Two chains are shown here, the target, shikimate kinase from an alphaproteobacterium, and a 64-residue minibinder made of three helices.

Target, shikimate kinase: MDKDLVKLLDRPIVMVGLMGAGKTSVGRALARRLGVVFVDSDKEIEAAAGCSVVDIFSMYGEAEFRRVEQRVIERLLDTDPRVKVLSTGEGAFITPAVREILLKNALTIWLKADLELLVKRTNSRNTRPQLLHADSRKILGQLIDERYQTYACADITVETRDENLRKTLDKVICAIKQHITKGKKNGSKETC
Starting binder: MSYSEMIDIIKEQRKKFLSENSGNDENIRELVKSFLKKLEKYFKKEYGIDFTISDLKDLLSFQL

Folding the sequences together gives this model.
Amino acid sequence: MDKDLVKLLDRPIVMVGLMGAGKTSVGRALARRLGVVFVDSDKEIEAAAGCSVVDIFSMYGEAEFRRVEQRVIERLLDTDPRVKVLSTGEGAFITPAVREILLKNALTIWLKADLELLVKRTNSRNTRPQLLHADSRKILGQLIDERYQTYACADITVETRDENLRKTLDKVICAIKQHITKGKKNGSKETC
Amino acid sequence: MSYSEMIDIIKEQRKKFLSENSGNDENIRELVKSFLKKLEKYFKKEYGIDFTISDLKDLLSFQL
């Protein structure tokens, strides 16, 4: 556990980014390293709804899903303990109302992966490695074009590479420390 | 066909399905199953695309 860093945290840490960027795995590892609770907002939505997030989205569409998602995220931000790590769905930070709440009430971390890494990770996780007529590369490329400008609004950006989880986690820890130090020292920049 | 075009088609078909199934009190899982089956047939008939139910769920999951 990193006890000195935890003492400096006064709000939830929220992971944002595309599927395949490592939000859940890195977020869980970060929570363990800090000795705080990890929460996955999609799992919380599923628990509240009694069905999978894909089922909700399939039948009732984006608008209804985003309303449920917003209510769940608001509850998670208000629930003790305040300092926790929260993994969000890909579209949560894209939703303007949710983004405003997250930027106001949390330390947001964008896990930024390039297209090739996302393609590799998406294909390796899927028991059906490719959509029949949809190229995962094309889909992910379109999502990058649509979303990365918005994800860039996160407090912290950490670029992920084809590397082990420990190395990515170390980069995240370093970025958090750097962000907190800059805020307290009025913009002084230090390399970790 | 682009991902955006596929999603727009799905949105249109969902609206139609919900209208046609107004008052249907089956549980959500049965409604989803019925809807995805209709989508599978629609894409094959109208565009010659052989999506499975799993493919359709994967397409939708990118929106989450």
């Amino acid at each position: 556990m990193d006890k000195d860093l935890v003492k400096l945290l006064d709000r939830p840490i929220v992971m944002v980014g595309l599927m395949g960027a490592g939000k859940t795995s890195v977020g869980r590892a970060l929570a363990r390293r800090l000795g705080v609770v990890f929460v996955d907002s999609d799992k919380e939505i599923e628990a509240a709804a009694g069905c999978s997030v894909v089922d909700i989205f399939s039948m009732y569409g984006e608008a209804e899903f985003r309303r449920v998602e917003q209510r769940v995220i608001e509850r998670l931000l208000d629930t003790d303990p305040r300092v926790k790590v929260l993994s969000t769905g890909e579209g949560a930070f894209i939703t303007p109302a949710v983004r405003e709440i997250l930027l106001k009430n949390a330390l947001t971390i964008w896990l930024k992966a390039d297209l090739e890494l996302l393609v590799k990770r998406t294909n390796s996780r899927n028991t059906r490695p490719q959509l029949l007529h949809a190229d995962s590369r094309k889909i992910l490329g379109q999502l990058i074009d649509e979303r990365y400008q918005t994800y860039a609004c996160a407090d912290i950006t950490v670029e992920t590479r084809d590397e082990n989880l420990r190395k990515t986690l170390d980069k995240v820890i370093c970025a958090i420390k750097q962000h907190i130090t800059k805020g307290k020292k009025n913009g002084s920049k230090e390399t970790c | 066909m682009s991902y955006s075009e596929m999603i727009d088609i799905i949105k249109e078909q969902r609206k139609k399905f919900l209208s046609e199934n107004s008052g249907n009190d089956e549980n959500i899982r049965e409604l989803v199953k019925s809807f995805l089956k209709k989508l599978e047939k629609y894409f094959k008939k109208e565009y010659g695309i052989d999506f499975t139910i799993s493919d359709l769920k994967d397409l939708l999951s990118f929106q989450l």

Shikimate kinase phosphorylates shikimate on the bacterial route to aromatic amino acids. The binder sits against two of its helical stretches. One runs from V53 to Y60 and mixes greasy residues (V53, V54, I56, F57, M59) with D55 and S58. The other includes K138, I139, L140, Q142 and L143. Loops around G50, G61, E90 and R128 border the site. Both the structures and the effects below are computed: a model's score for the predicted interface, not a binding experiment, decides whether a change counts as help or harm.

The first mutant carries L36→Y, in the binder's helix 2. It is expected to help, and Y36 joins the parent sequence. L36 has no steady partner on the target, whereas Y36 hydrogen-bonds to the target's D55 and S58 and lies against both. A side chain with a polar hydroxyl probably suits this polar pair better than a purely greasy one.

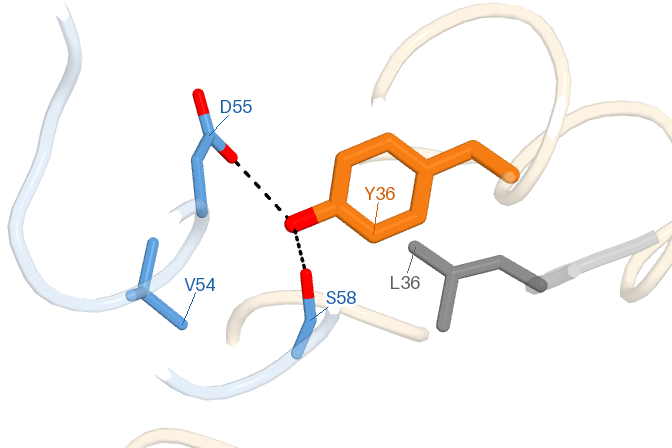
L36→Y in helix 2 of the binder, with the target's V54, D55 and S58. Only one of the repeated predictions is pictured each time, with dashes for its possible hydrogen bonds; the text counts only contacts that most of the models share.

I28→V/F62→L/L64→Q changes helix 2, helix 3 and the C-terminal loop together. This mutant is far less likely to bind, by the model, and the parent sequence stands. In the parent, I28 touches C51 and Y60, F62 fills a pocket lined by M19, T122, L132, I139 and L140, and L64 nestles among V53, V54, F57 and F65. The mutant has no reliable predicted placement, so its contacts can't be read. All three changes alter greasy contacts, but the blame can't be divided.

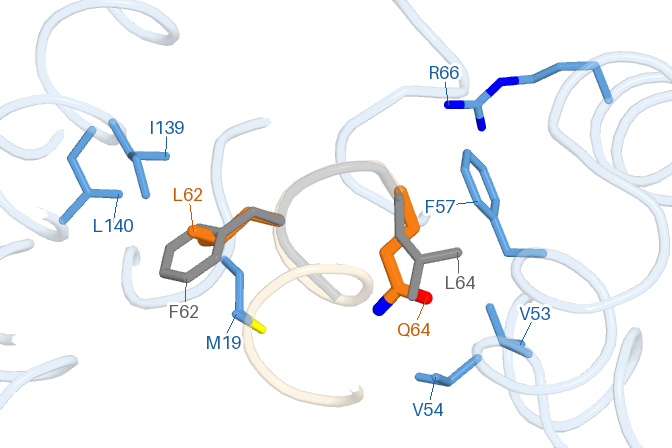
F62→L and L64→Q, with the target's M19, V53, V54, F57, R66, I139 and L140.

In helix 2, R29→F is expected to hurt, so R29 stays. The arginine only grazes the target's G50 and C51, and F29 covers both more fully. Elsewhere, R14 loses its hydrogen bond to the backbone of F57, and the binder's F62 lets go of T122. Those losses may outweigh the gain, though the contacts don't settle it.

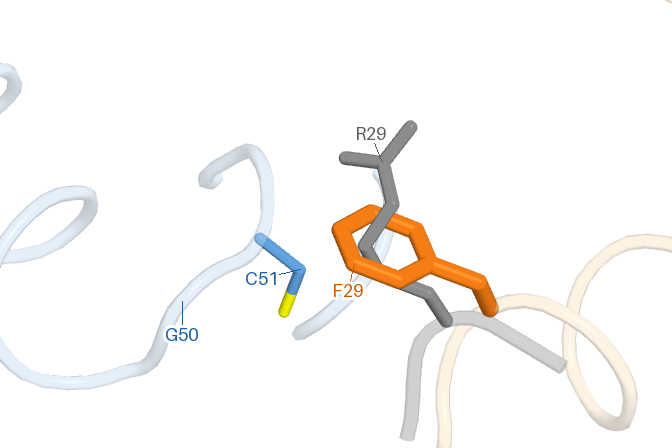
R29→F in helix 2 of the binder, beside the target's G50 and C51.

R14→E, in helix 1, is expected to hurt badly, and is dropped. R14 hydrogen-bonds to the backbone of the target's F57 and S58 and rests on M59, Y60 and G61. The model finds no dependable pose for the mutant. Glutamate is shorter and reverses the charge, which likely costs the binder its hold here.

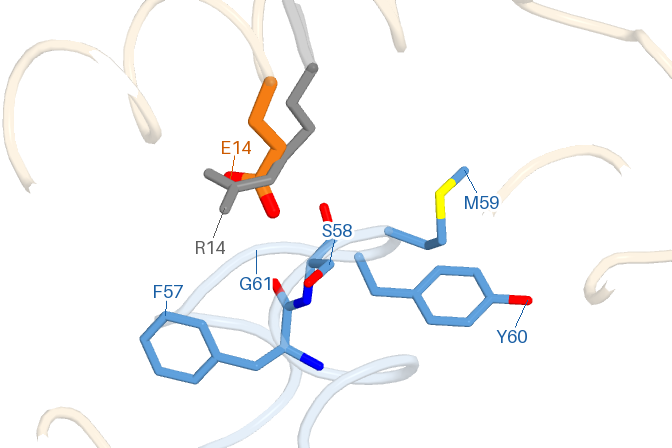
R14→E in helix 1 of the binder, with the target's F57, S58, M59, Y60 and G61.

Y3→D/D55→L/K57→L touches helix 1 once and helix 3 twice. The mutant is much less likely to bind, by the model, and the parent sequence is kept. Y3 lies on the target's L132 and I139, the binder's D55 on P129, and K57 on V54 while pairing its charge with the target's D55. No trustworthy pose remains. Losing that charge pair and placing an acid beside greasy residues could both hurt, but neither is isolated.

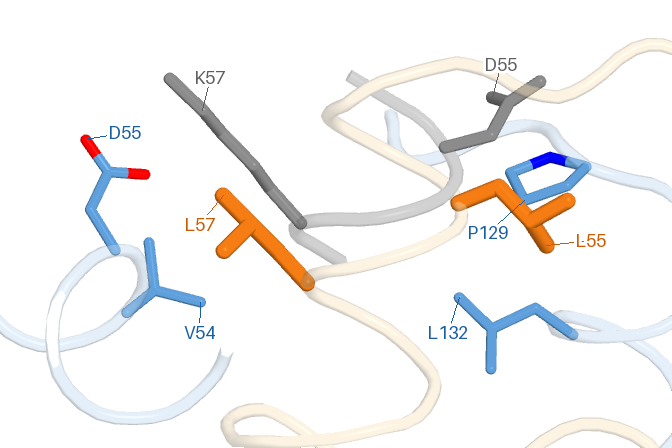
D55→L and K57→L, laid onto the earlier design's pose, with the target's V54, D55, P129 and L132.

L18→V, in helix 1, makes about no difference, by the model, and isn't carried forward. L18 rests on the target's M59, and the smaller V18 only brushes it. The binder's F62 also loses touch with L132. The contact at position 18 seems to carry little weight.

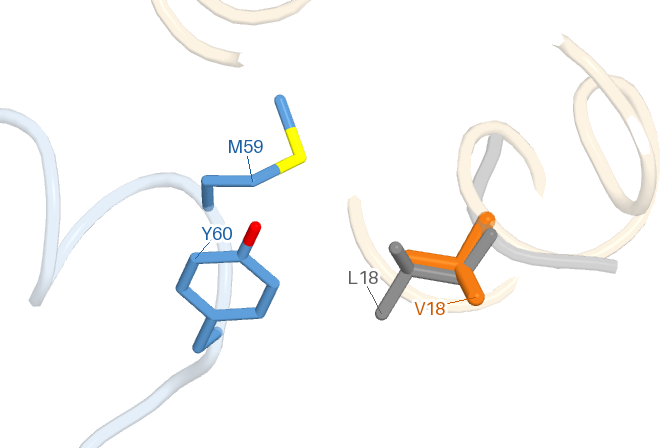
L18→V in helix 1 of the binder, near the target's M59 and Y60.

Next comes F62→Y, in helix 3. The mutant is more likely to bind, by the model, and becomes the parent sequence. F62 touches the target's M19, T122, L132, I139 and L140. Y62 keeps M19, I139 and L140, gives up T122 and L132, and gains L143. The count of neighbors doesn't explain the gain; perhaps the ring matters for the greasy contacts while the hydroxyl is tolerated at the edge.

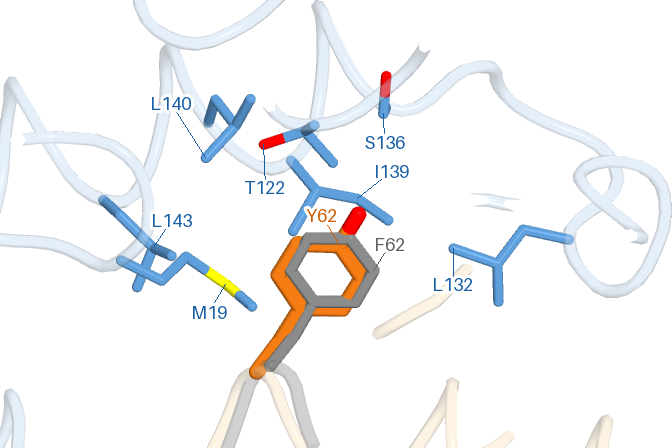
F62→Y in helix 3, with the target's M19, T122, L132, S136, I139, L140 and L143.

M1→L, at the start of the chain, is expected to hurt and is set aside. M1 merely grazes the target's H133, and L1 has no steady partner. So slight a contact doesn't account for the result.

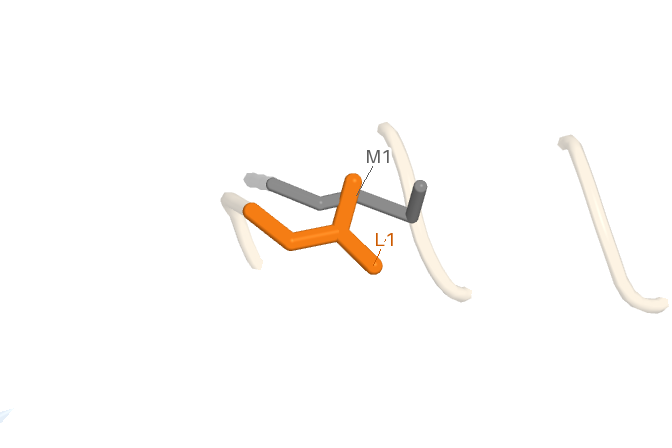
M1→L at the binder's N-terminus, where no target residue is close enough to be drawn.

With R14→S/L60→K, a mutant altered in helices 1 and 3, binding is less likely, by the model, and the parent sequence remains. S14 keeps only M59 of the arginine's contacts and loses the hydrogen bonds to the target's backbone. K60 still covers F57 and S58 and adds V54. Elsewhere, R29 loses its hydrogen bond to the backbone of G50, and Y36 loses S58. The short, neutral serine is a plausible cause, but the pair was tried together.

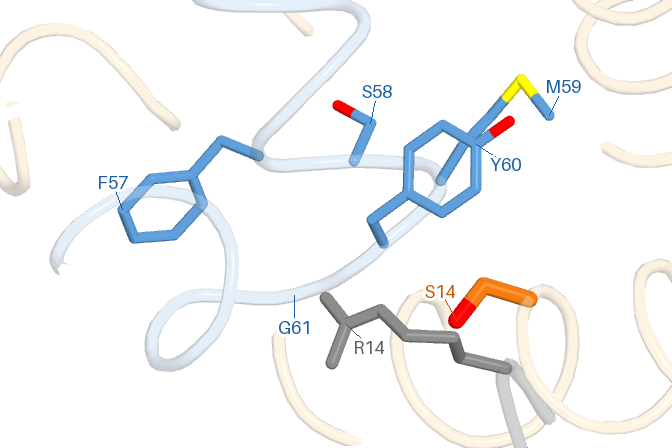
R14→S in helix 1 of the binder, with the target's F57, S58, M59, Y60 and G61.

I28→E/L64→I pairs a change in helix 2 with one in the C-terminal loop. It is expected to hurt badly, and neither change is kept. E28 hydrogen-bonds to the target's Y60 but leaves C51, and R29 loses its hydrogen bond to the backbone of G50. I64 keeps every contact of L64, including the backbone hydrogen bonds to R66 and G91. That points toward the charged residue at 28, without proving it.

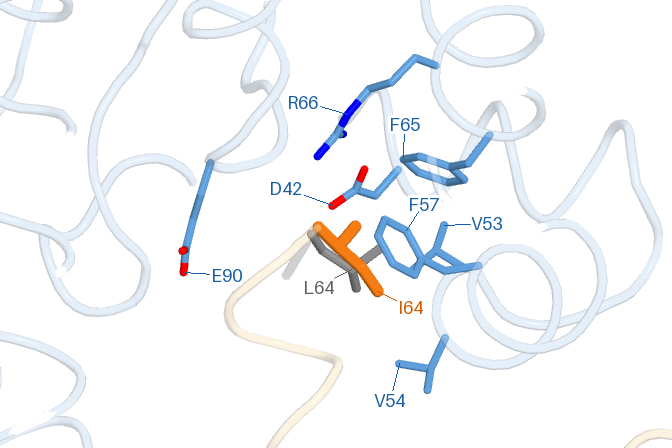
L64→I in the C-terminal loop, with the target's D42, V53, V54, F57, F65, R66 and E90.

V32→I/L59→K/Q63→N, one change in helix 2 and two in helix 3, makes binding far less likely, by the model. The parent sequence holds. V32 sits on the target's D55 and M59, L59 on L132, and Q63 on F57, with a hydrogen bond from its own backbone to R66. The mutant has no pose worth reading. A charge at 59 in place of a greasy contact may be costly, but the three effects can't be separated.

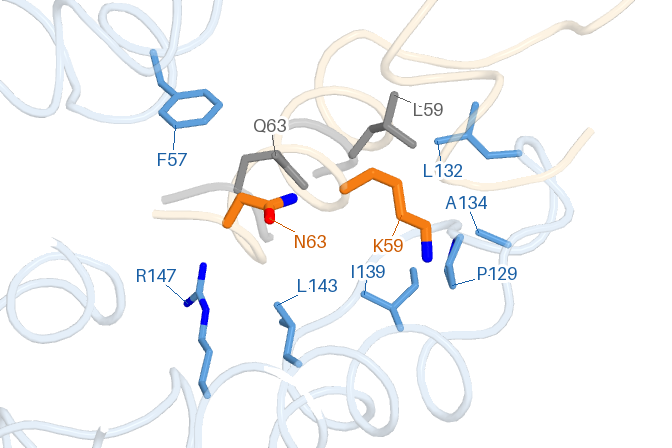
L59→K and Q63→N, with the target's F57, P129, L132, A134, I139, L143 and R147.

D55→Y, in helix 3 of the binder, is expected to hurt, so the aspartate stays. Y55 gains contacts: it covers the target's Q130 and L131 and hydrogen-bonds to D135. Meanwhile R14 loses its hydrogen bond to the backbone of S58, and Y36 loses its own to the target's D55. The local gain may not repay those losses.

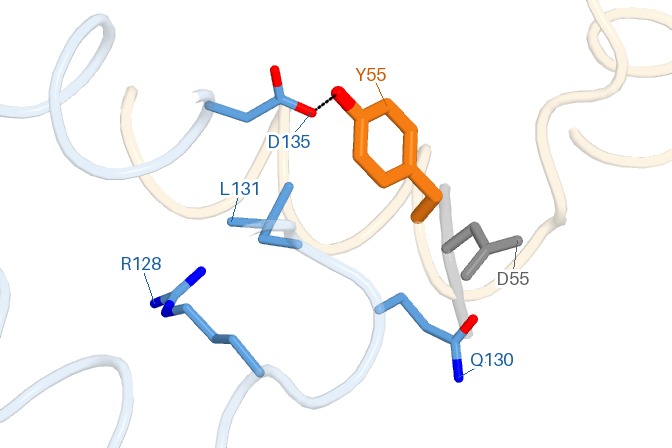
D55→Y in helix 3 of the binder, with the target's R128, Q130, L131 and D135.

S2→E/S4→N/V32→A alters the N-terminus and helix 2. This mutant is expected to help, and all three changes enter the parent sequence. E2 forms a salt bridge with the target's K138, a sensible match of opposite charges. N4 barely reaches Q142. A32 is smaller but still meets D55 and M59, while I28 now touches both of those as well. The credit belongs to the set.

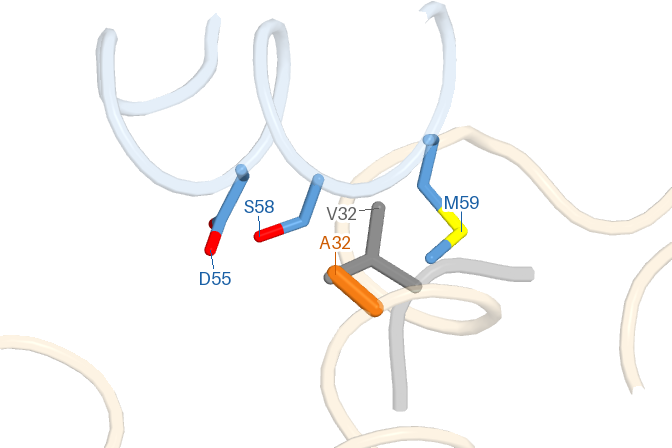
V32→A in helix 2 of the binder, with the target's D55, S58 and M59.

L64→F, in the C-terminal loop, is less likely to bind, by the model, and L64 is retained. F64 keeps V53, V54, F57 and the backbone hydrogen bonds to R66 and G91, but loses F65. I28 and Y36 both leave the target's D55. The larger ring may fit this pocket less well.

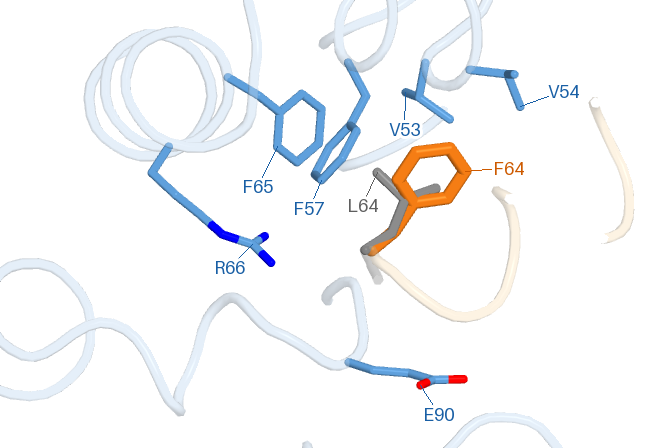
L64→F in the C-terminal loop, with the target's V53, V54, F57, F65, R66 and E90.

R14→H is expected to hurt badly, and the arginine stays. Yet H14 looks busier than R14 in this parent: it hydrogen-bonds to the backbone of S58 and M59 and touches S58, M59 and Y60. I28 and Y36 lose the target's D55. The contacts don't explain so large a drop, though histidine is shorter and usually less charged than arginine.

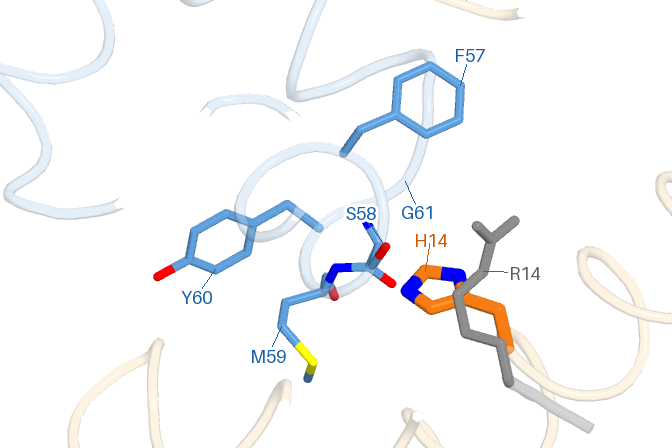
R14→H in helix 1 of the binder, with the target's F57, S58, M59, Y60 and G61.

E2→Q/Y36→F/D55→P changes the N-terminus, helix 2 and helix 3. The mutant is far less likely to bind, by the model, and none of it is kept. Q2 trades the salt bridge with K138 for a hydrogen bond. F36 loses both hydrogen bonds, to the target's D55 and S58. P55 gives up the binder's salt bridge with R128, and proline is a poor fit within a helix. Any of these could contribute.

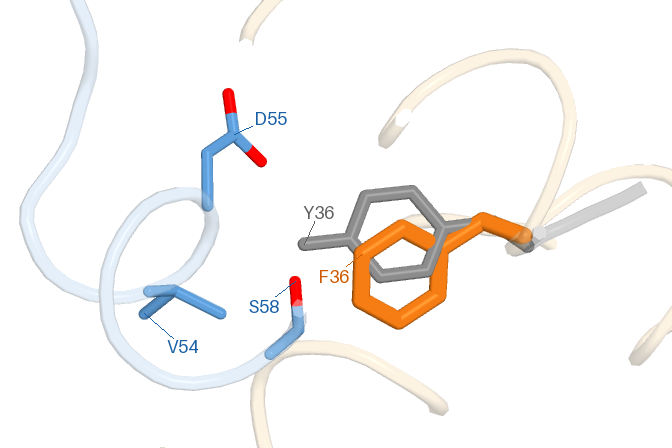
Y36→F in helix 2 of the binder, with the target's V54, D55 and S58.

L18→A/I28→L, in helices 1 and 2, is expected to help, and both changes join the parent sequence. A18 touches nothing, where L18 barely touched M59. L28 keeps C51, M59 and Y60, and exchanges the target's D55 for I56. That greasy swap is a likely source of the gain, but the pair was not split.

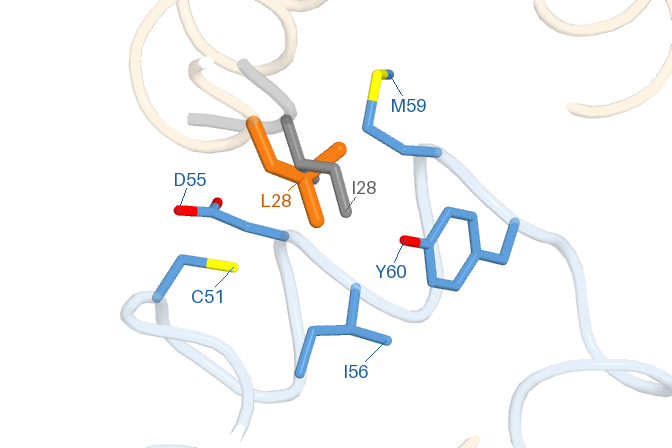
I28→L in helix 2 of the binder, with the target's C51, D55, I56, M59 and Y60.

Y3→I, in helix 1, is expected to hurt badly, and Y3 stays. I3 still rests on the target's I139, so the listed contacts don't explain the drop. The loss of the aromatic ring is one possible reason.

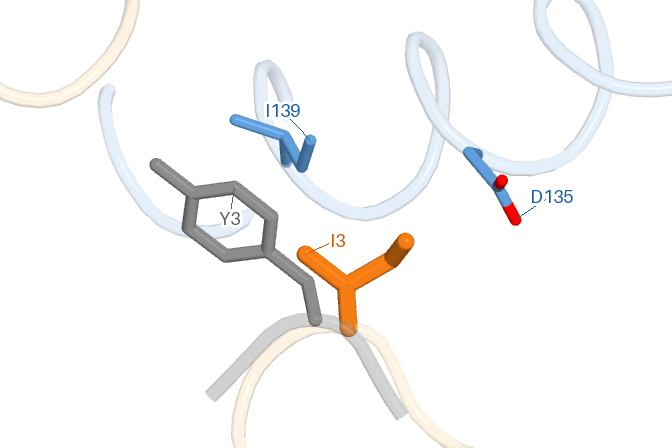
Y3→I in helix 1 of the binder, near the target's D135 and I139.

The overall best is therefore the L18→A/I28→L mutant, which differs from the starting binder by S2→E, S4→N, L18→A, I28→L, V32→A, L36→Y and F62→Y. By the model, it is far more likely to bind than the start.

Final binder: MEYNEMIDIIKEQRKKFASENSGNDENLRELAKSFYKKLEKYFKKEYGIDFTISDLKDLLSYQL

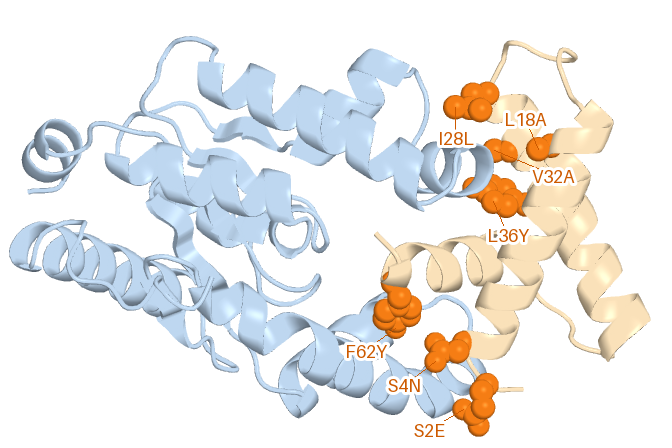
The whole final complex, target in pale blue and binder in pale orange, with the changed side chains as orange spheres.

For this target, the predictions favor a binder that joins greasy contacts to a few well-placed polar ones. Position 14 wants arginine: glutamate and histidine each hurt alone, and serine hurt in a pair. Position 3 favors tyrosine over isoleucine, even with I139 still covered. Position 62 favors tyrosine over phenylalanine against I139, L140 and L143, and position 36 favors tyrosine over leucine beside the target's D55 and S58. At 64, leucine beats phenylalanine; isoleucine and glutamine appear only in failed combinations. R29 is better kept than replaced by phenylalanine.

Other lessons are softer. A greasy residue at 28, leucine in the best design, looks preferable to a charged one, and alanine is accepted at 32. An acid at 2 suits K138, and the binder's own D55 can pair with R128; tyrosine there hurt alone. Position 18 seems forgiving. What to avoid is trading away R14 or Y3, putting charge against the greasy patches, and trusting extra contacts by themselves, since several mutants gained them and still fared worse.